The target was a LuxR family transcriptional regulator from Cohnella, or possibly one domain of it. Its binding site was a mostly helical surface of nonpolar side chains, bordered by charged residues and a short loop.

Target sequence: MTKVVREGIAMEKWITDLFEKFGLTNRELEVATLIIVKGYSNKELAEILHISEKTVKNHVANFFAKMNIGNIRQLMALCMASLASDASRRSA

Starting minibinder, 85 residues: MTEREKKIKELEKILAKNIAQLEKNKGKIKPSDVEVLKVLQEMFKREIDKLFTEPDPKKAAKNIETLFKQLDYLAKVMIALMKAN

Modelled complex:
């Protein structure tokens, strides 16, 4: 499970840094990373992780709640803000 | 073309320009940041494509407005990453 996330993570330090402060479970982190990096649908995630689509939807709802977001566009905003923050630190 | 379809086509054109600009400038950006920008561009593509089938016109209009603002911000982030490298 976590192996798939770790193997897909060459750029994923920014992902782990972003998510670390929100207290995601290992399963929630795995689902979030696959959505962001691979763009898998709930059906594709269910097949890859060998769980139901309903269980995938629950993992998505749970990590959204922990991050205090309601949709993918708000997740995208968090990703962009993280990049902007890192750029500012390096330019300083 | 409907007003929604016109706005979706505008979003697609802006995203296409953002993609082309990244390809032109990726040598000025740290390689790991280029990969994150590409992931974000793919997320934008998927969110724009969802607008074609959104049944709630108020939700579609709000999402379109948000995506215009977010694409503008993405372009600014790319410039900041070039300056930081």
């Amino acid at each position: 499970m976590t192996k798939v996330v770790r193997e897909g993570i060459a750029m994923e330090k920014w992902i782990t840094d972003l998510f670390e402060k929100f207290g995601l479970t290992n399963r929630e982190l795995e689902v979030a990373t696959l959505i962001i990096v691979k763009g898998y649908s709930n059906k594709e995630l269910a097949e890859i992780l060998h769980i139901s689509e309903k269980t995938v939807k629950n993992h998505v709802a749970n990590f959204f709640a922990k991050m205090n977001i309601g949709n993918i566009r708000q997740l995208m905003a968090l990703c962009m803000a993280s990049l902007a923050s890192d750029a500012s630190r390096r330019s300083a | 073309m409907t007003e929604r379809e016109k706005k979706i086509k505008e979003l697609e054109k802006i995203l296409a320009k953002n993609i082309a600009q990244l390809e032109k400038n990726k040598g000025k950006i740290k390689p790991s940041d280029v990969e994150v920008l590409k992931v974000l561009q793919e997320m934008f593509k998927r969110e724009i494509d969802k607008l074609f089938t959104e049944p709630d016109p108020k939700k579609a209009a709000k999402n379109i407005e948000t995506l215009f603002k977010q694409l503008d911000y993405l372009a600014k982030v790319m410039i900041a990453l070039m300056k930081a490298n």

The binder met this site with its second and third helices, covering the target's Trp14, Ile36, Met76, Met80 and Leu83 and reaching its Arg73 and Arg90. All structures and effects on binding described here were computed by a model, and none was measured. Every edit was made to the binder, each time on the best design so far, called the current lead.

## Variant 1: Gln70, Leu81 and Lys83

Three edits were made in the third helix: Gln70 to Asn, Leu81 to Gly and Lys83 to Arg. Gln70 had hydrogen-bonded to the backbone of target Arg73 and rested on target Met80. Leu81 had lain against target Ala87, while Lys83 only grazed target Ser91.

Together the edits were predicted to destabilize the complex severely, and they were dropped. The model could not place the binder reliably. Glycine may have loosened the helix, and the shorter asparagine may have missed the hydrogen bond, but these effects were not separated.

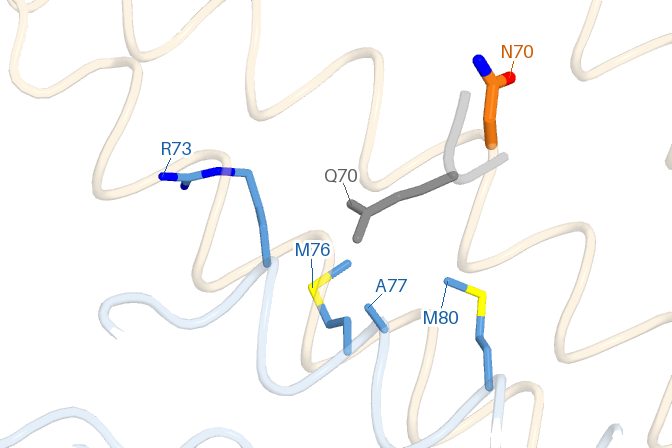
Gln70 to Asn, overlaid on the earlier pose, with the old side chain in gray, the new one in orange and target Arg73, Met76, Ala77 and Met80 in blue. Dashes in these pictures mark polar contacts in a single prediction; only those that persist from model to model count as bonds in the text.

## Variant 2: Leu67

The edit Leu67 to Phe enlarged a third-helix side chain that had leaned on target Arg73. By the model, this variant was far less likely to bind, and leucine stayed. No dependable arrangement of the two chains emerged. A rigid aromatic ring perhaps needed more room than the space beside the arginine offered.

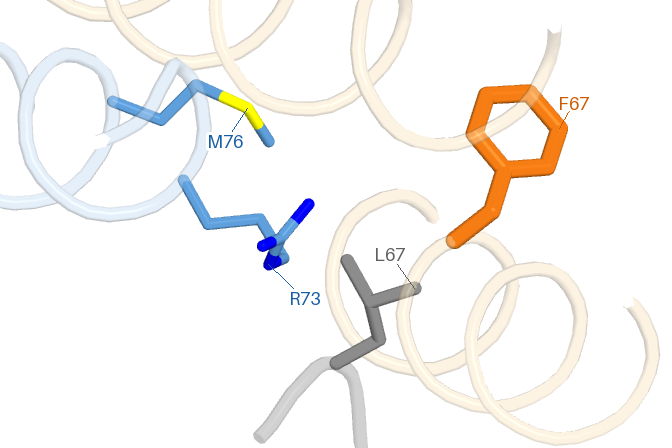
Leu67 to Phe, overlaid on the earlier pose, beside target Arg73 and Met76.

## Variant 3: Leu81

Near the end of the third helix, Leu81 to Phe replaced a side chain that had touched target Ala87. Binding was predicted to weaken sharply, so the starting design remained the current lead. With the binder's placement uncertain, the cause could only be inferred, but extra bulk seemed poorly tolerated here.

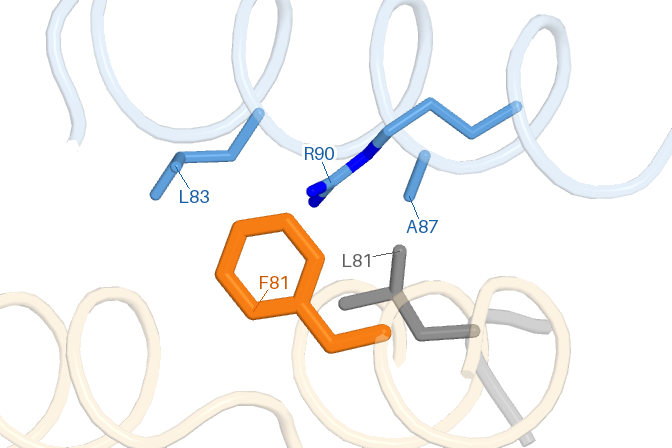
Leu81 to Phe, with target Leu83, Ala87 and Arg90.

## Variant 4: Leu67

Leu67 to Arg put a charged side chain where leucine had met target Arg73. The edit was predicted to destabilize the complex greatly and was discarded. The model found no convincing fit, plausibly because a long, positive side chain both crowded and repelled the target's arginine.

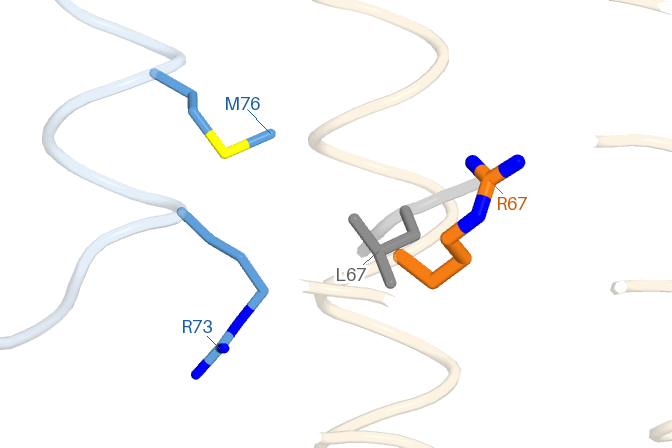
Leu67 to Arg, overlaid on the earlier pose, near target Arg73 and Met76.

## Variant 5: Asp33 and Val39

The second helix received Asp33 to Val and Val39 to Ser. Asp33 had formed a salt bridge with target Arg90, and Val39 had sat against target Ile36 and Val37.

The pair was predicted to strengthen binding, and the variant became the current lead. Val33 made little contact, but Ser39 hydrogen-bonded to the backbone of target Ile35, Ile36 and Gly39 and touched target Lys38. The binder's Lys30 also gained a salt bridge, and its Ser32 a hydrogen bond, with target Glu12. Backbone groups often lack partners where a helix ends, so a small hydroxyl probably suited this spot, although neither edit was tested alone.

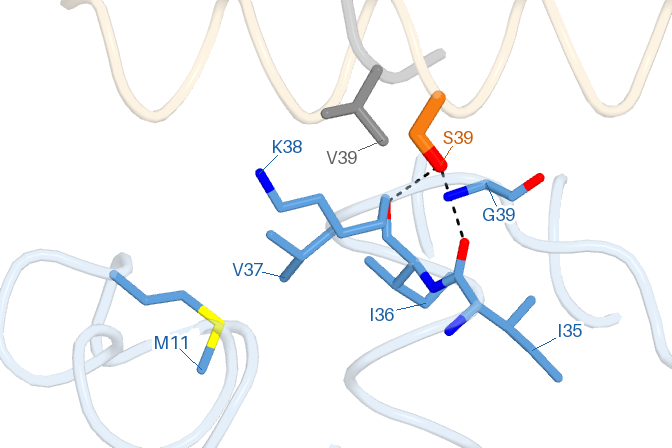
Val39 to Ser, with target Met11 and the stretch from Ile35 to Gly39.

## Variant 6: Lys30

Lys30 to Arg altered the loop before the second helix. The lysine had formed a salt bridge with target Glu12 while lying near the like charge of target Arg90.

The model judged this variant more likely to bind, and it was carried forward. Arg30 bridged to both Glu12 and Asp86 of the target and lay against its Arg90. The broad guanidinium group could apparently serve both acidic partners, which may have outweighed the nearby repulsion.

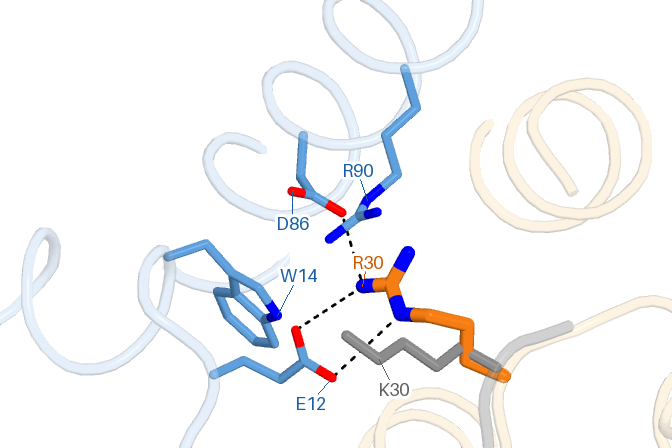
Lys30 to Arg, among target Glu12, Trp14, Asp86 and Arg90.

## Variant 7: Glu35 and Gln70

Glu35 to Gln was combined with Gln70 to Leu. In the current lead, Glu35 on the second helix had formed a salt bridge with target Lys38, and Gln70 had kept its hydrogen bond to the backbone of target Arg73.

Predicted binding hardly changed, and the variant was not adopted. Gln35 rested on target Val37, while Leu70 touched target Arg73, Ala77 and Met80. The new packing may have roughly repaid the lost polar interactions.

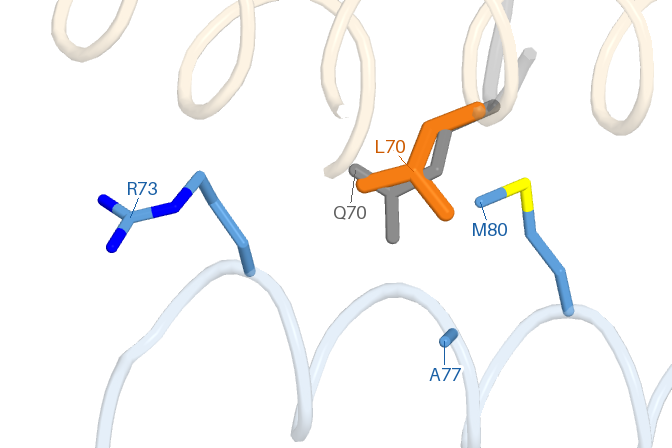
Gln70 to Leu, with target Arg73, Ala77 and Met80.

## Variant 8: Val33 and Gln70

Val33 to Met lengthened a side chain that by now touched target Leu83, and Gln70 to Ile removed the amide that bonded to the backbone of target Arg73.

The complex was predicted to be about as stable as before, leaving the current lead in place. Met33 reached target Trp14 as well as Leu83, and Ile70 lay against target Arg73 and Met80. Other nonpolar contacts were both gained and lost, suggesting that the packing shifted without net benefit.

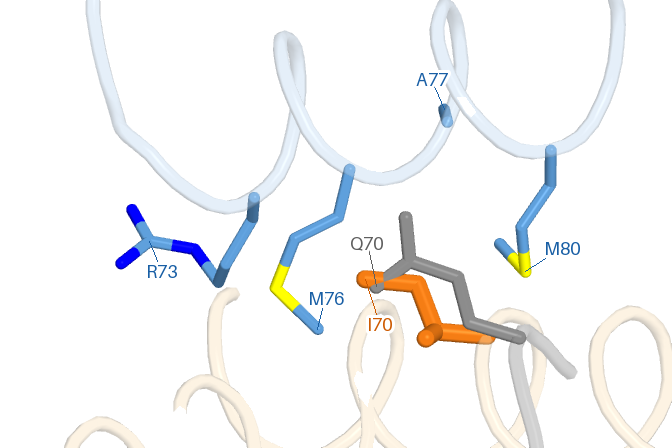
Gln70 to Ile, with target Arg73, Met76, Ala77 and Met80.

## Variant 9: Val33, Glu35 and Leu81

Val33 to Asp restored the starting residue, alongside Glu35 to Gln and Leu81 to Ala. The outgoing side chains had contacted target Leu83, Lys38 and Ala87, respectively.

These edits were predicted to stabilize the complex, and all three entered the current lead. Asp33 recovered its salt bridge with target Arg90 while touching target Leu83. Gln35 moved onto target Val37, and Ala81 only brushed target Ala87. The binder's Arg46 also gained a hydrogen bond to the backbone of target Tyr40. The restored charge pair was a plausible contributor, as was reduced bulk at position 81, but no single edit could be credited.

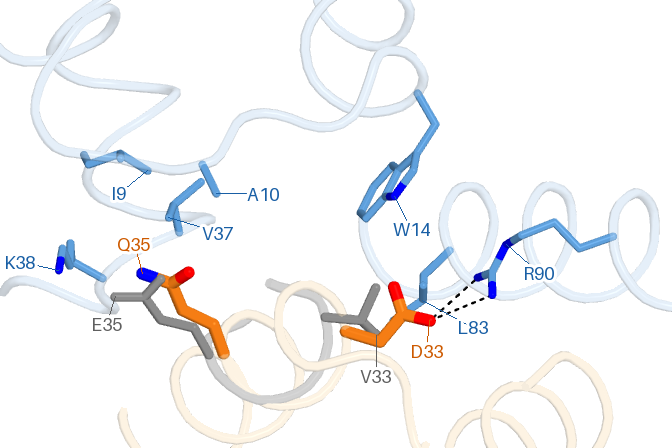
Glu35 to Gln and Val33 to Asp, with target residues including Trp14, Val37, Lys38, Leu83 and Arg90.

## Variant 10: Leu40 and Leu67

Leu40 to Ala was paired with Leu67 to Ile. From the second helix, Leu40 had nestled among target Met76, Cys79 and Met80, while Leu67 had adjoined target Arg73.

By the model, the variant was less likely to bind, and it was set aside. Ile67 still touched the arginine, but Ala40 reached only target Met80. Poorer filling of the nonpolar centre was the likely cost, though isoleucine's different branching may also have mattered.

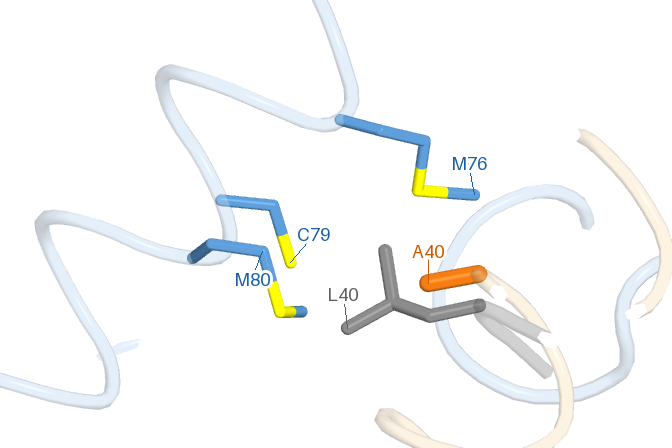
Leu40 to Ala, facing target Met76, Cys79 and Met80.

## Variant 11: Arg30, Ser39 and Val77

This variant carried Arg30 to Leu, Ser39 to Val and Val77 to Ile. Arg30 had paired with target Glu12 and Asp86, Ser39 had bonded to the target backbone, and Val77 on the third helix had covered target Met80 and Leu83.

A large weakening of binding was predicted, and none of the edits was kept. The modelled complex was too uncertain to show contacts. Leucine and valine could not have supplied the earlier salt bridges and side-chain hydrogen bonds, which may explain the result, but the role of Ile77 remained unknown.

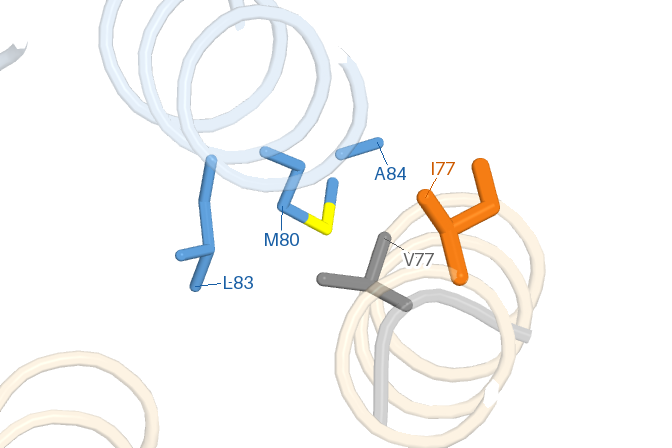
Val77 to Ile, overlaid on the earlier pose, with target Met80, Leu83 and Ala84.

## Variant 12: Val36, Arg46 and Glu47

Along the second helix came Val36 to Tyr, Arg46 to His and Glu47 to Val. Val36 had touched target Trp14, Arg46 had hydrogen-bonded to the backbone of target Gly39 and Tyr40, and Glu47 had formed a salt bridge with target Arg73.

The combination was predicted to destabilize the complex greatly and was dropped. No reliable binding geometry was found. Crowding by tyrosine, histidine's shorter reach and the missing negative charge could each have contributed.

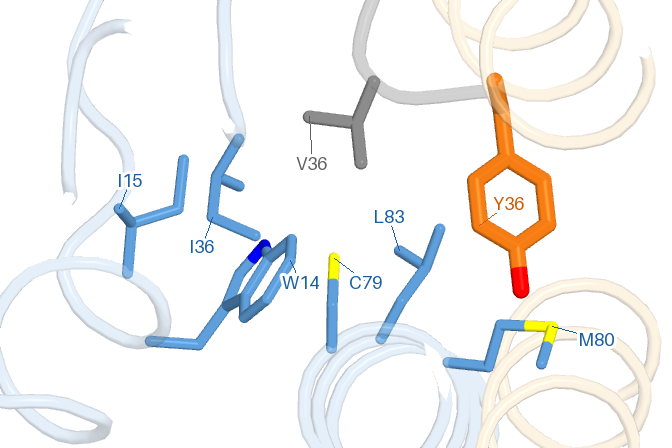
Val36 to Tyr, overlaid on the earlier pose, among target Trp14, Ile15, Ile36, Cys79, Met80 and Leu83.

## Variant 13: Arg46

Arg46 to Tyr changed only the residue that had bonded to the target loop at Gly39 and Tyr40 and touched its Ser41. The edit was predicted to weaken binding, so arginine was retained. Tyr46 made no consistent contact with the target. Its stiff ring probably could not present a hydrogen-bond donor to the loop as the flexible arginine had.

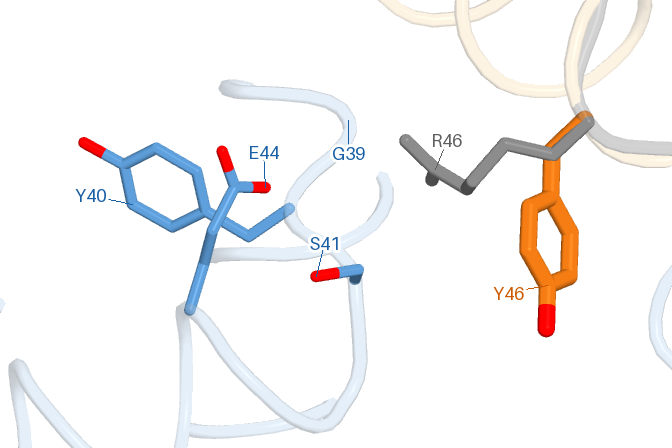
Arg46 to Tyr, with target Gly39, Tyr40, Ser41 and Glu44.

## Variant 14: Val36 and Leu40

Val36 to Met and Leu40 to Thr altered neighbouring turns of the second helix. Val36 had met target Trp14, and Leu40 target Met76, Cys79 and Met80.

The model rated this variant far less likely to bind, and the current lead stood. Met36 added contacts with target Ile36 and Val37, whereas Thr40 kept only target Met80. As with alanine, a shorter residue at position 40 may have left the centre underfilled, this time with a hydroxyl in nonpolar surroundings. A penalty from the larger Met36 could not be excluded.

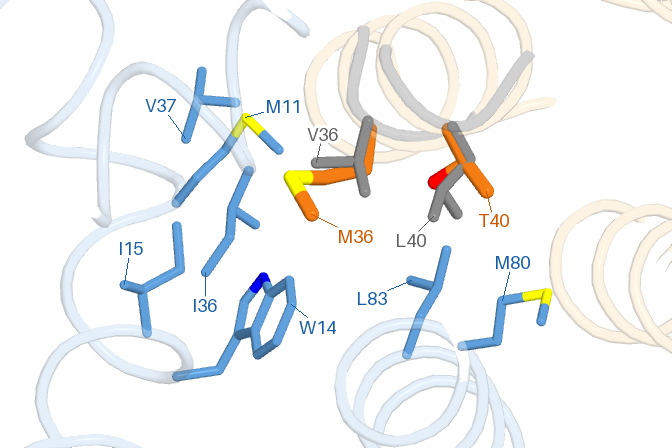
Val36 to Met and Leu40 to Thr, with target residues including Trp14, Ile36, Val37 and Met80.

## Variant 15: Ser39

Ser39 to Arg replaced the small side chain that had bonded to the backbone of target Ile35, Ile36 and Gly39. Binding was predicted to weaken greatly, and serine stayed. Arg39 lacked those bonds, instead touching target Trp14 and Val37 and forming a salt bridge with target Glu12. The binder's Arg30 lost its own bridge to that glutamate, so the new charge pair seemingly just displaced an existing one.

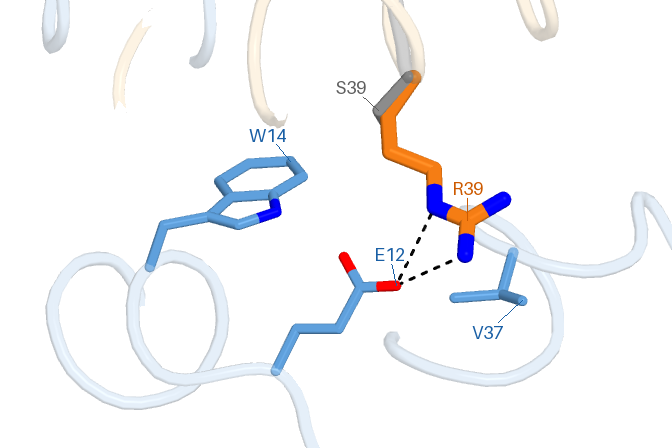
Ser39 to Arg, with the old binder overlaid on the new pose, near target Glu12, Trp14 and Val37.

## Variant 16: Lys83

Lys83 to Tyr changed a third-helix residue that had only skimmed target Ser91. By the model, the variant was about equally likely to bind, and it was not adopted. Tyr83 made similarly faint contact, consistent with a peripheral position where the side chain mattered little.

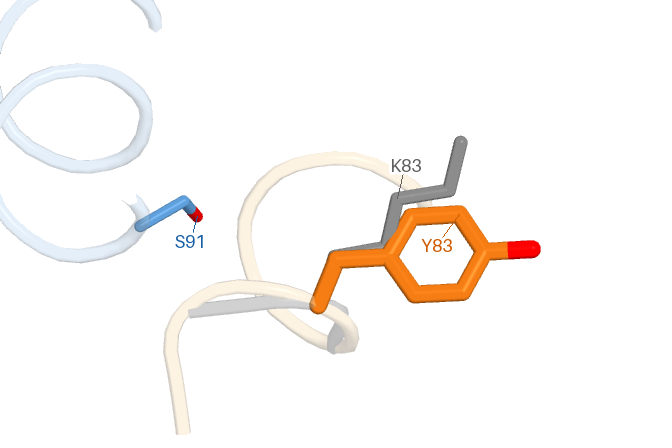
Lys83 to Tyr, beside target Ser91.

## The final design and the target's preferences

Variant 9 was the best design overall and was predicted to be far more likely to bind than the start. Its net edits were Lys30 to Arg, Glu35 to Gln, Val39 to Ser and Leu81 to Ala.

Final sequence: MTEREKKIKELEKILAKNIAQLEKNKGKIRPSDVQVLKSLQEMFKREIDKLFTEPDPKKAAKNIETLFKQLDYLAKVMIAAMKAN

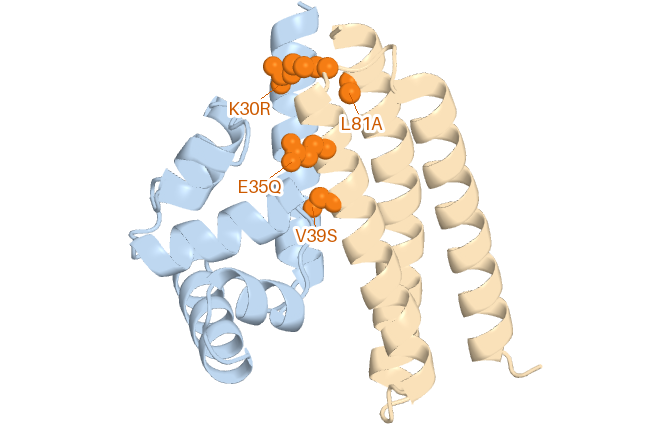
The final complex, with the target in pale blue, the binder in pale orange and side chains that differ from the start as orange spheres.

The predictions favored a nonpolar centre, with the binder's Leu40, Met43, Phe44, Tyr73, Leu74 and Val77 covering the target surface around Met76 and Met80. Beside it, the binder's compact Val36 met target Trp14, and its aliphatic Leu67 met target Arg73.

Around that centre, they favored polar side chains of suitable reach: a small hydroxyl at binder position 39 and a long donor at 46 for the target backbone, arginine at 30 for target Glu12 and Asp86, and acids at 33 and 47 for target Arg90 and Arg73. The case for the acids rested on combined edits, and positions 33, 35, 70 and 83 all tolerated some change.

The predictions argued against phenylalanine or arginine at binder position 67, phenylalanine at 81, arginine at 39 and tyrosine at 46. Shortening Leu40 also appeared best avoided, although it was only tried alongside other edits.